Engineer: The target is a CopY family transcriptional regulator from the PVC group: MKKIAQLSRREREVMDLVFAQGEATLSQILEGMDSPPTRPALRSILTILEGKGQLKHRQEGREFIYQPVHSRAEVGQSTLSRVIGTFFGGSLTQALAAYLSHPQTKLSEEEVTELRRLLDQAKTAKIH

The starting minibinder is: FLKALAAPLRDALKSGKMPKSRARAMLKALIYDGDDYYNGENGNEDDEEEADEFYEIVDEINDLLAA

Structure prediction before any mutation:
Amino acid sequence: MKKIAQLSRREREVMDLVFAQGEATLSQILEGMDSPPTRPALRSILTILEGKGQLKHRQEGREFIYQPVHSRAEVGQSTLSRVIGTFFGGSLTQALAAYLSHPQTKLSEEEVTELRRLLDQAKTAKIH
Amino acid sequence: FLKALAAPLRDALKSGKMPKSRARAMLKALIYDGDDYYNGENGNEDDEEEADEFYEIVDEINDLLAA
Repeated sequence: MKKIAQLSRREREVMDLVFAQGEATLSQILEGMDSPPTRPALRSILTILEGKGQLKHRQEGREFIYQPVHSRAEVGQSTLSRVIGTFFGGSLTQALAAYLSHPQTKLSEEEVTELRRLLDQAKTAKIH
Repeated sequence: FLKALAAPLRDALKSGKMPKSRARAMLKALIYDGDDYYNGENGNEDDEEEADEFYEIVDEINDLLAA
């Protein structure tokens, strides 16, 4: 576990650009780099980033379009799931009870309404 | 410097003197060490051109491994 997602300076530079653009072709990444490498060099960097699980691609026409494997929202969900699993035995109820028991925690009326809606939505989805 | 290590690997693959499985293992080691090296492991080295040349050789090796 010590070297998960360790990236070179060039590899970080590419990841930052793809995150900033949301998705990008090789040519678009080249255009965004301050000191761009050659196309074969960038192709290697992209292949390495895919091998490290940081990027994936799809093909549109003759171009590969690269995007991050994990969106910011997915990383947030993954982190929340780990916290619930690690500290609350996988129980959302226990995690929520702990959070709501904190004296500084206040939910607005809007938040309560939305939370109720989400719980109802999740209950319906699980019945299927 | 890492280019000087990757180029013989490429050449050995071209000549058929190295099995692809060993070449993949060596390439993985080079990528791991090269990533640390180019990420400022020396602390004061601006080897963007050398890093880019290394990545070009890796691209060639990947093509050879895919064949």

How does it sit?

Analyst: All structures and binding outcomes here are computed predictions, not measurements. The binder's helix 3 supplies most of the interface. Its Y55 lies against target R10, A41, S44, I45 and I48, while E56 hydrogen-bonds to target T38. Binder E48 and D52 form salt bridges with target R10, and D59 with target R43. From helix 2, I31 meets target I48 and D35 pairs with target K52.

Engineer: Do binder substitutions Y32->F in helix 2, with D59->E and N62->I in helix 3, weaken or strengthen association?

Analyst: They weaken predicted association, so the start remains the running best. The variant cannot be placed reliably. Only D59 has substantial contacts beforehand, with target P40, R43 and S44, so lengthening it may spoil the fit, though this step doesn't isolate it.

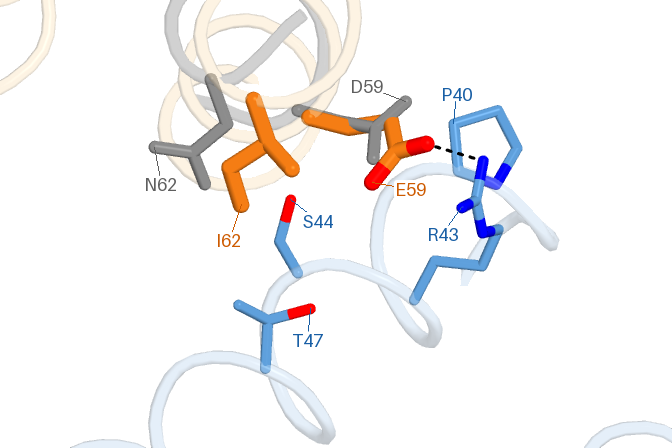
D59->E and N62->I near target P40, R43, S44 and T47, with old side chains gray, new ones orange and target residues blue. Dashes in these pictures mark polar contacts in a single prediction; the text follows the consensus of the predictions, so the two can differ.

Engineer: How do L2->P in helix 1, G43->P in the loop and D63->Q in helix 3 alter recognition?

Analyst: Predicted recognition improves greatly, making this the running best. Direct contacts don't explain it: binder positions 2 and 43 stay clear, and 63 still grazes target R43. Elsewhere, loop residues Y38 and N39 gain backbone hydrogen bonds with target R9 and R12 respectively, while Y55 and D59 shed some contacts. Proline may stiffen the loop helpfully, but no single substitution can be credited.

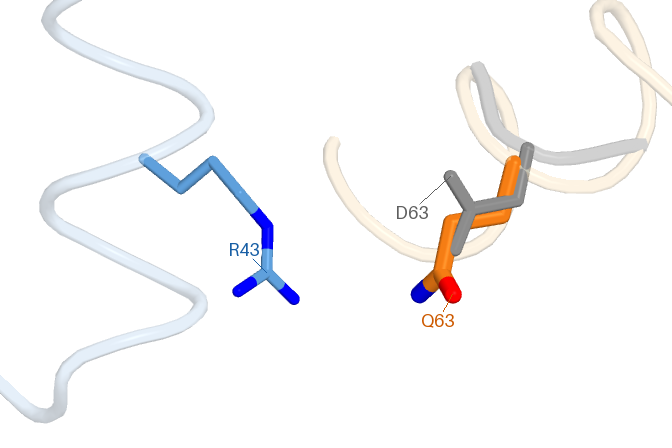
D63->Q beside target R43.

Engineer: Does E56->K, in helix 3, make the binder stick better?

Analyst: No, predicted binding is far worse, with no dependable placement. E56 hydrogen-bonds to target T38 and rests against T38 and A41. Lysine cannot accept that bond, and its positive charge probably suits this arginine-rich surface poorly.

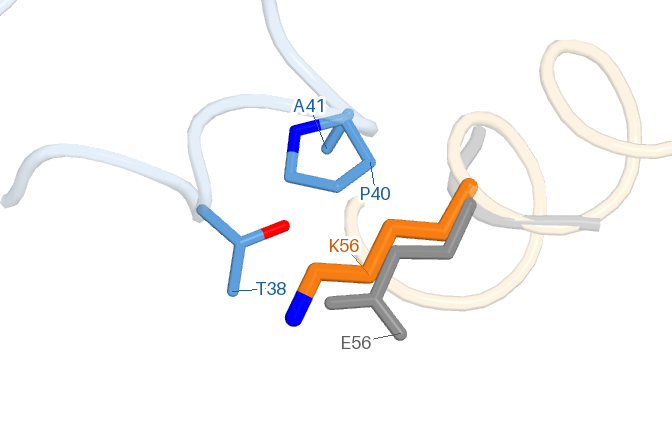
E56->K laid onto the earlier pose, near target T38, P40 and A41.

Engineer: Does E56->Q weaken or strengthen association?

Analyst: It weakens it sharply in the prediction, again leaving the pose uncertain. Glutamine keeps glutamate's size and can still hydrogen-bond, which suggests that the negative charge itself matters.

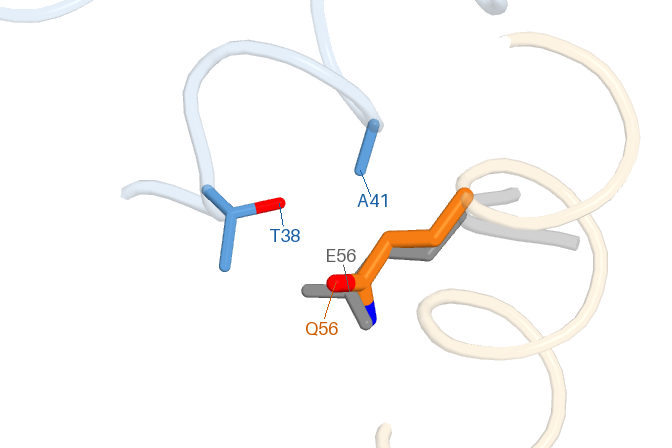
E56->Q beside target T38 and A41.

Engineer: How does recognition change with I31->W in helix 2, plus E56->V and V58->N in helix 3?

Analyst: Predicted recognition worsens greatly. W31 still meets target I48, and N58 hydrogen-bonds to target S44. But V56 keeps only target A41, losing T38, and the loop's bonds to target R9 and R12 disappear. Losing E56's carboxylate is a plausible cause, given the single substitutions there.

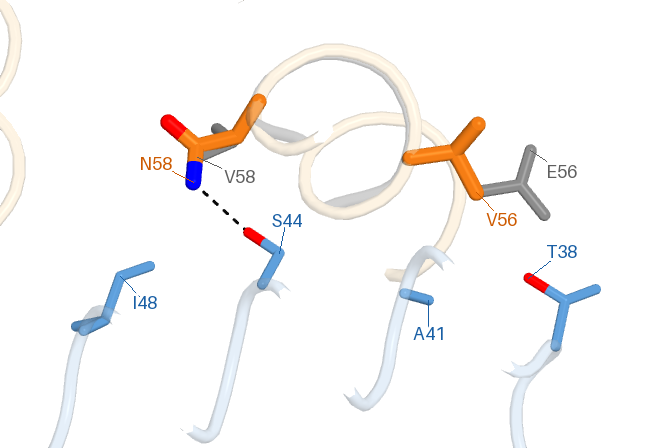
E56->V and V58->N with target T38, A41, S44 and I48.

Engineer: Do Y38->T and N39->Q in the loop, with D52->E in helix 3, improve binding?

Analyst: No, computed binding is much worse. The loop releases target R9 and R12, and E52 lies against target P37 and T38 without the salt bridge to R10. The binder shifts, bringing its Y32 against target I48 and G51. Keeping the charge at 52 apparently doesn't guarantee the pairing.

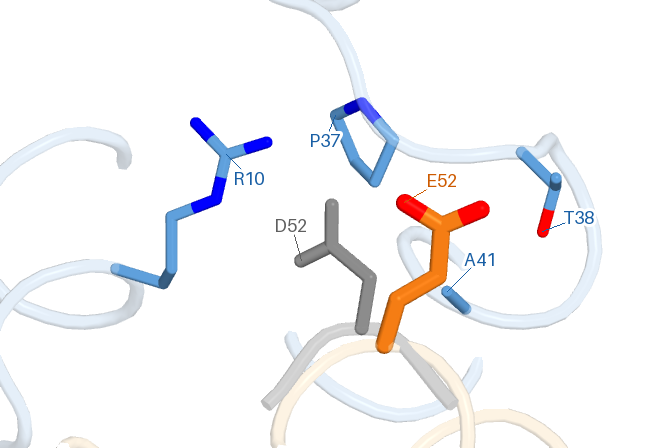
D52->E among target R10, P37, T38 and A41.

Engineer: Is association weaker or stronger with D36->L in helix 2, D52->G and D59->L?

Analyst: Far weaker, as modelled, and no trustworthy pose emerges. D36 only brushes target Q6, but the other aspartates pair with target R10 and R43. Removing those charges probably hurts, and glycine may also loosen helix 3.

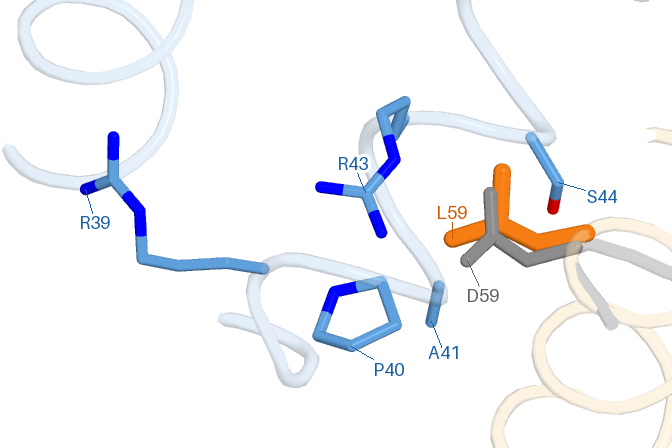
D59->L laid onto the earlier pose, near target P40, R43 and S44.

Engineer: How do G34->H in helix 2, with E48->N and E56->N in helix 3, affect recognition?

Analyst: Predicted recognition worsens. Position 34 still skims target S8. N48 replaces salt bridges to target R9 and R10 with a hydrogen bond to R9, while N56 bonds to target T38 and the A41 backbone. Neutral amides preserve contact, but seemingly don't replace the acids fully.

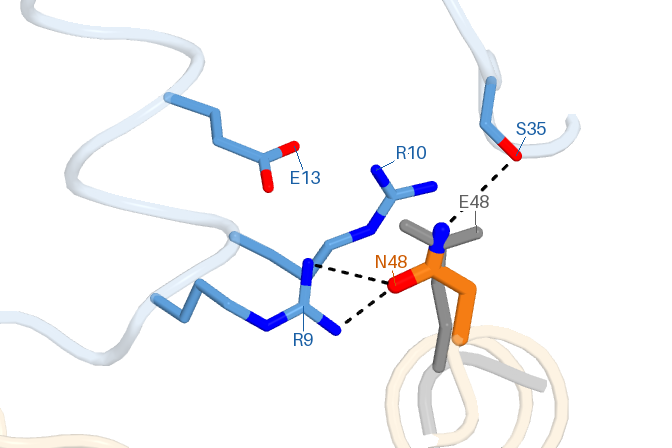
E48->N with target R9, R10, E13 and S35.

Engineer: Does the binder stick better with D35->L, Y38->Q and Y55->R?

Analyst: No, it is predicted to bind far worse and has no convincing placement. Y55 normally fills a largely nonpolar patch beside target R10, where arginine would plausibly be repelled. However, D35's salt bridge to target K52 is also removed and the loop altered, so the cause may be shared.

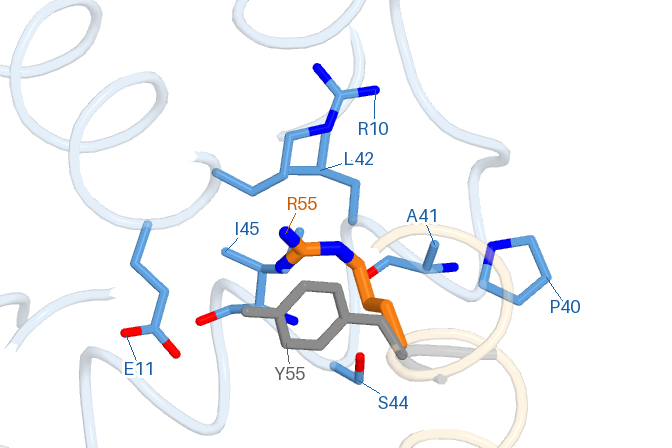
Y55->R laid onto the earlier pose, near target R10, E11, A41, S44 and I45.

Engineer: Do Y38->R, E48->W and D52->N weaken or strengthen association?

Analyst: They weaken the modelled association. W48 spreads over target R10, M33, S35, P36 and P37, and N52 bonds to the backbone of target T38. Yet the salt bridges from both positions vanish, as do the loop's bonds to target R9 and R12. Broader packing apparently fails to compensate.

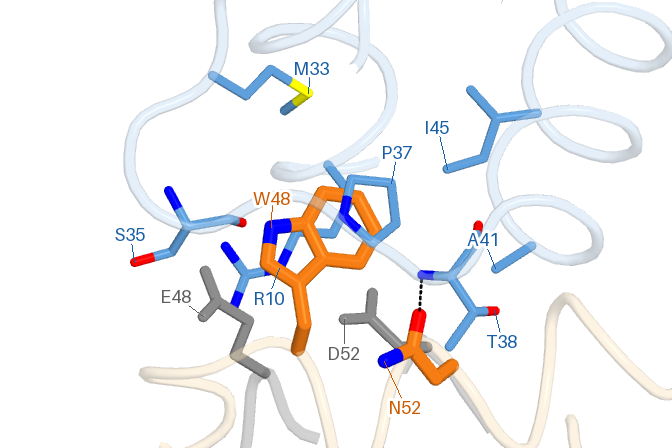
E48->W and D52->N with target R10, M33, S35, P37 and T38.

Engineer: What happens to recognition with D35->Q, the loop substitution G40->V, and D52->K?

Analyst: It worsens greatly in the prediction, leaving the pose unresolved. G40 hardly reaches target R9, whereas D35 and D52 both make salt bridges. Lysine at 52 would put like charge beside target R10, a likely contributor.

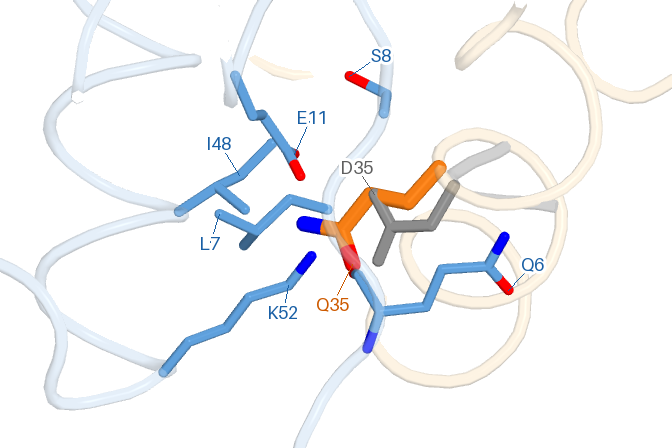
D35->Q laid onto the earlier pose, near target Q6, L7, E11 and K52.

Engineer: Do D36->E, Y38->A and V58->A help it stick?

Analyst: No, expected binding is much worse, with no reliable arrangement. Alanine trims the side chain that V58 sets against target S44. Y38 bonds to target R9 through its backbone, which alanine retains, so any role for the ring may be indirect. The contacts don't settle the cause.

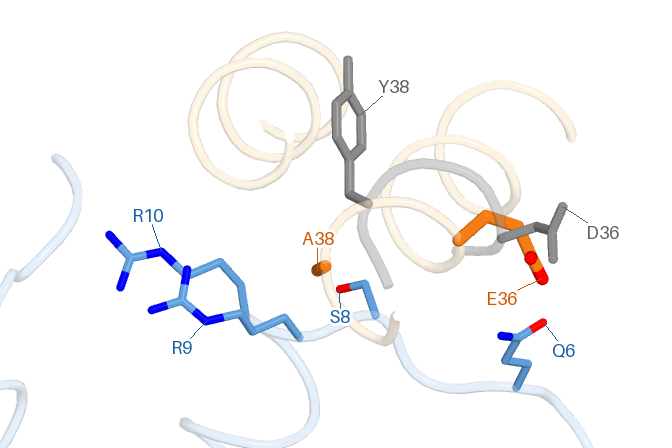
Y38->A and D36->E laid onto the earlier pose, near target Q6, S8, R9 and R10.

Engineer: Do G34->I, D52->E and D59->N weaken or strengthen association?

Analyst: They weaken predicted association severely, and the binder's position is uncertain. Isoleucine adds bulk near target S8, N59 cannot form a salt bridge with target R43, and E52 may fit target R10 poorly. The running best is still the design from step two.

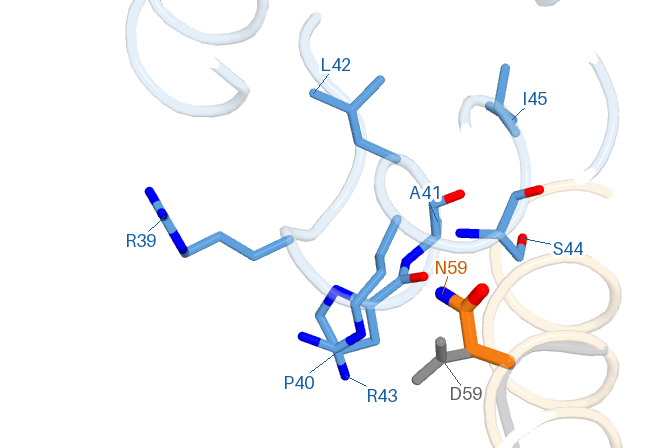
D59->N laid onto the earlier pose, near target P40, R43 and S44.

Engineer: How does D35->A alone alter recognition?

Analyst: Predicted recognition improves, and A35 joins the running best. Aspartate pairs with target K52 but also sits near the negative target E11. Alanine instead nestles against target Q6 and L7, while Y55 regains its hydrogen bond to target E11. Relieved repulsion and new packing seem to outweigh the lost salt bridge.

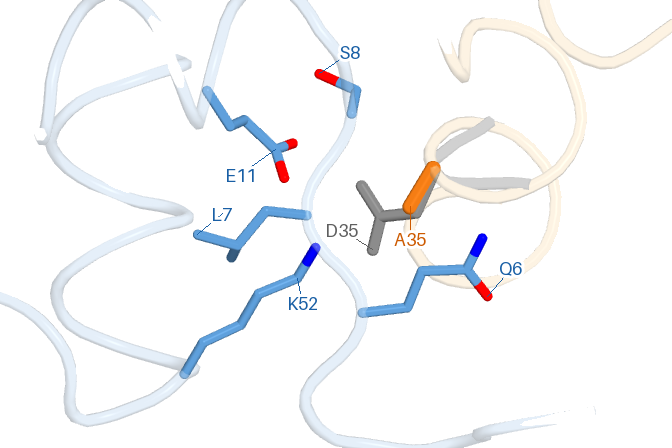
D35->A among target Q6, L7, S8, E11 and K52.

Engineer: Does it stick better with P8->E in helix 1, plus D47->E and D59->F in helix 3?

Analyst: Yes, predicted binding improves, and all three carry forward. Binder positions 8 and 47 make no lasting contact. F59 trades the salt bridge for packing against target R43, keeps P40 and adds a backbone hydrogen bond with target S44. In the loop, N39 gains a hydrogen bond and E41 a salt bridge to target R12, and P43 meets target R9. The ring may suit the nonpolar parts of proline and arginine, though its effect isn't isolated.

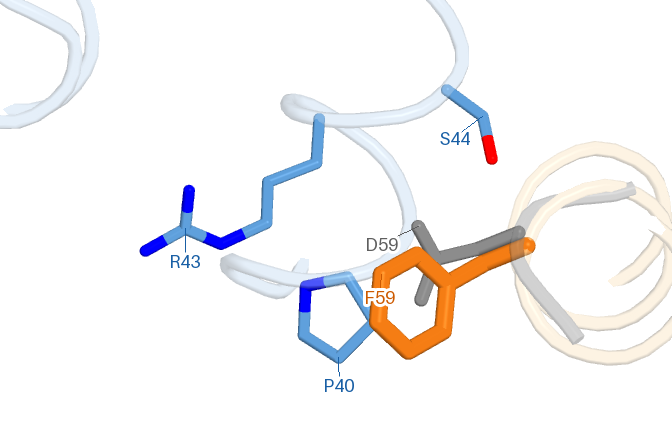
D59->F beside target P40, R43 and S44.

Engineer: Do Y38->H, N39->F and E48->T weaken or strengthen association?

Analyst: They weaken it greatly in the prediction, so the running best stands. H38 and F39 lose hold of target R9 and R12. T48 merely grazes target R10, without the salt bridges to R9 and R10. Disengaging this arginine cluster probably explains the drop.

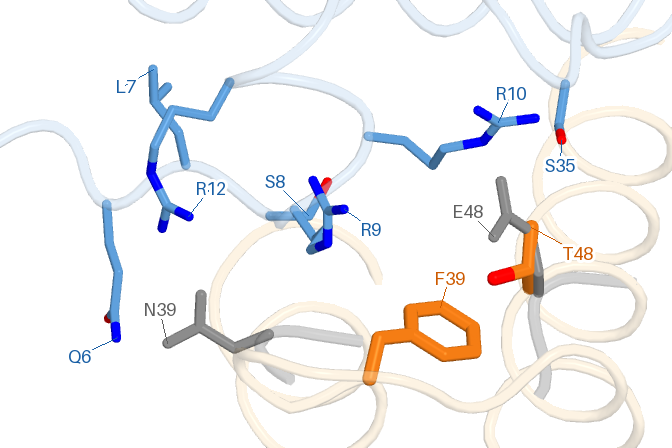
E48->T and N39->F with target R9, R10, R12 and S35.

Engineer: Which design is best overall?

Analyst: The one carrying L2->P, P8->E, D35->A, G43->P, D47->E, D59->F and D63->Q. It is predicted to bind far better than the start, with a confidently modelled interface: FPKALAAELRDALKSGKMPKSRARAMLKALIYDGADYYNGENPNEDEEEEADEFYEIVFEINQLLAA

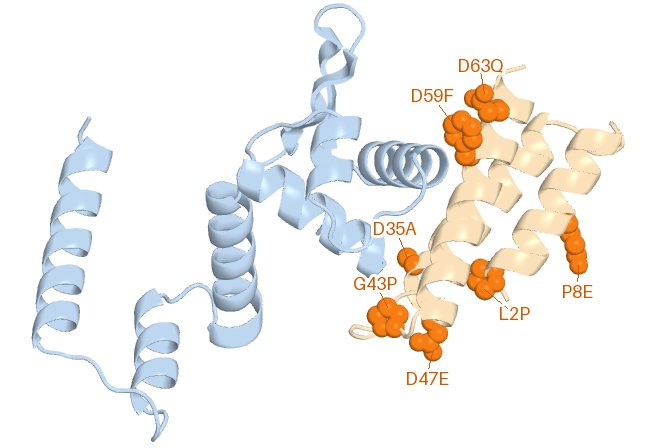
The final complex, with the target pale blue, the binder pale orange and side chains that differ from the start as orange spheres.

Engineer: What does this target want from a binder?

Analyst: The predictions favor acids along helix 3: E48 for target R9 and R10, D52 for target R10, and, most directly supported, E56 for target T38. They favor aromatic Y55 on the patch around target I45, with nonpolar I31 and V58 nearby, and accommodate F59 against target P40 and R43. Near target E11, alanine suits position 35 better than aspartate. The preferred loop holds target R9 and R12 through Y38, N39, E41 and P43.

They argue against neutralizing or reversing E56's charge. Every variant replacing Y38, N39, E48, D52 or Y55 also fares worse, although always alongside other substitutions.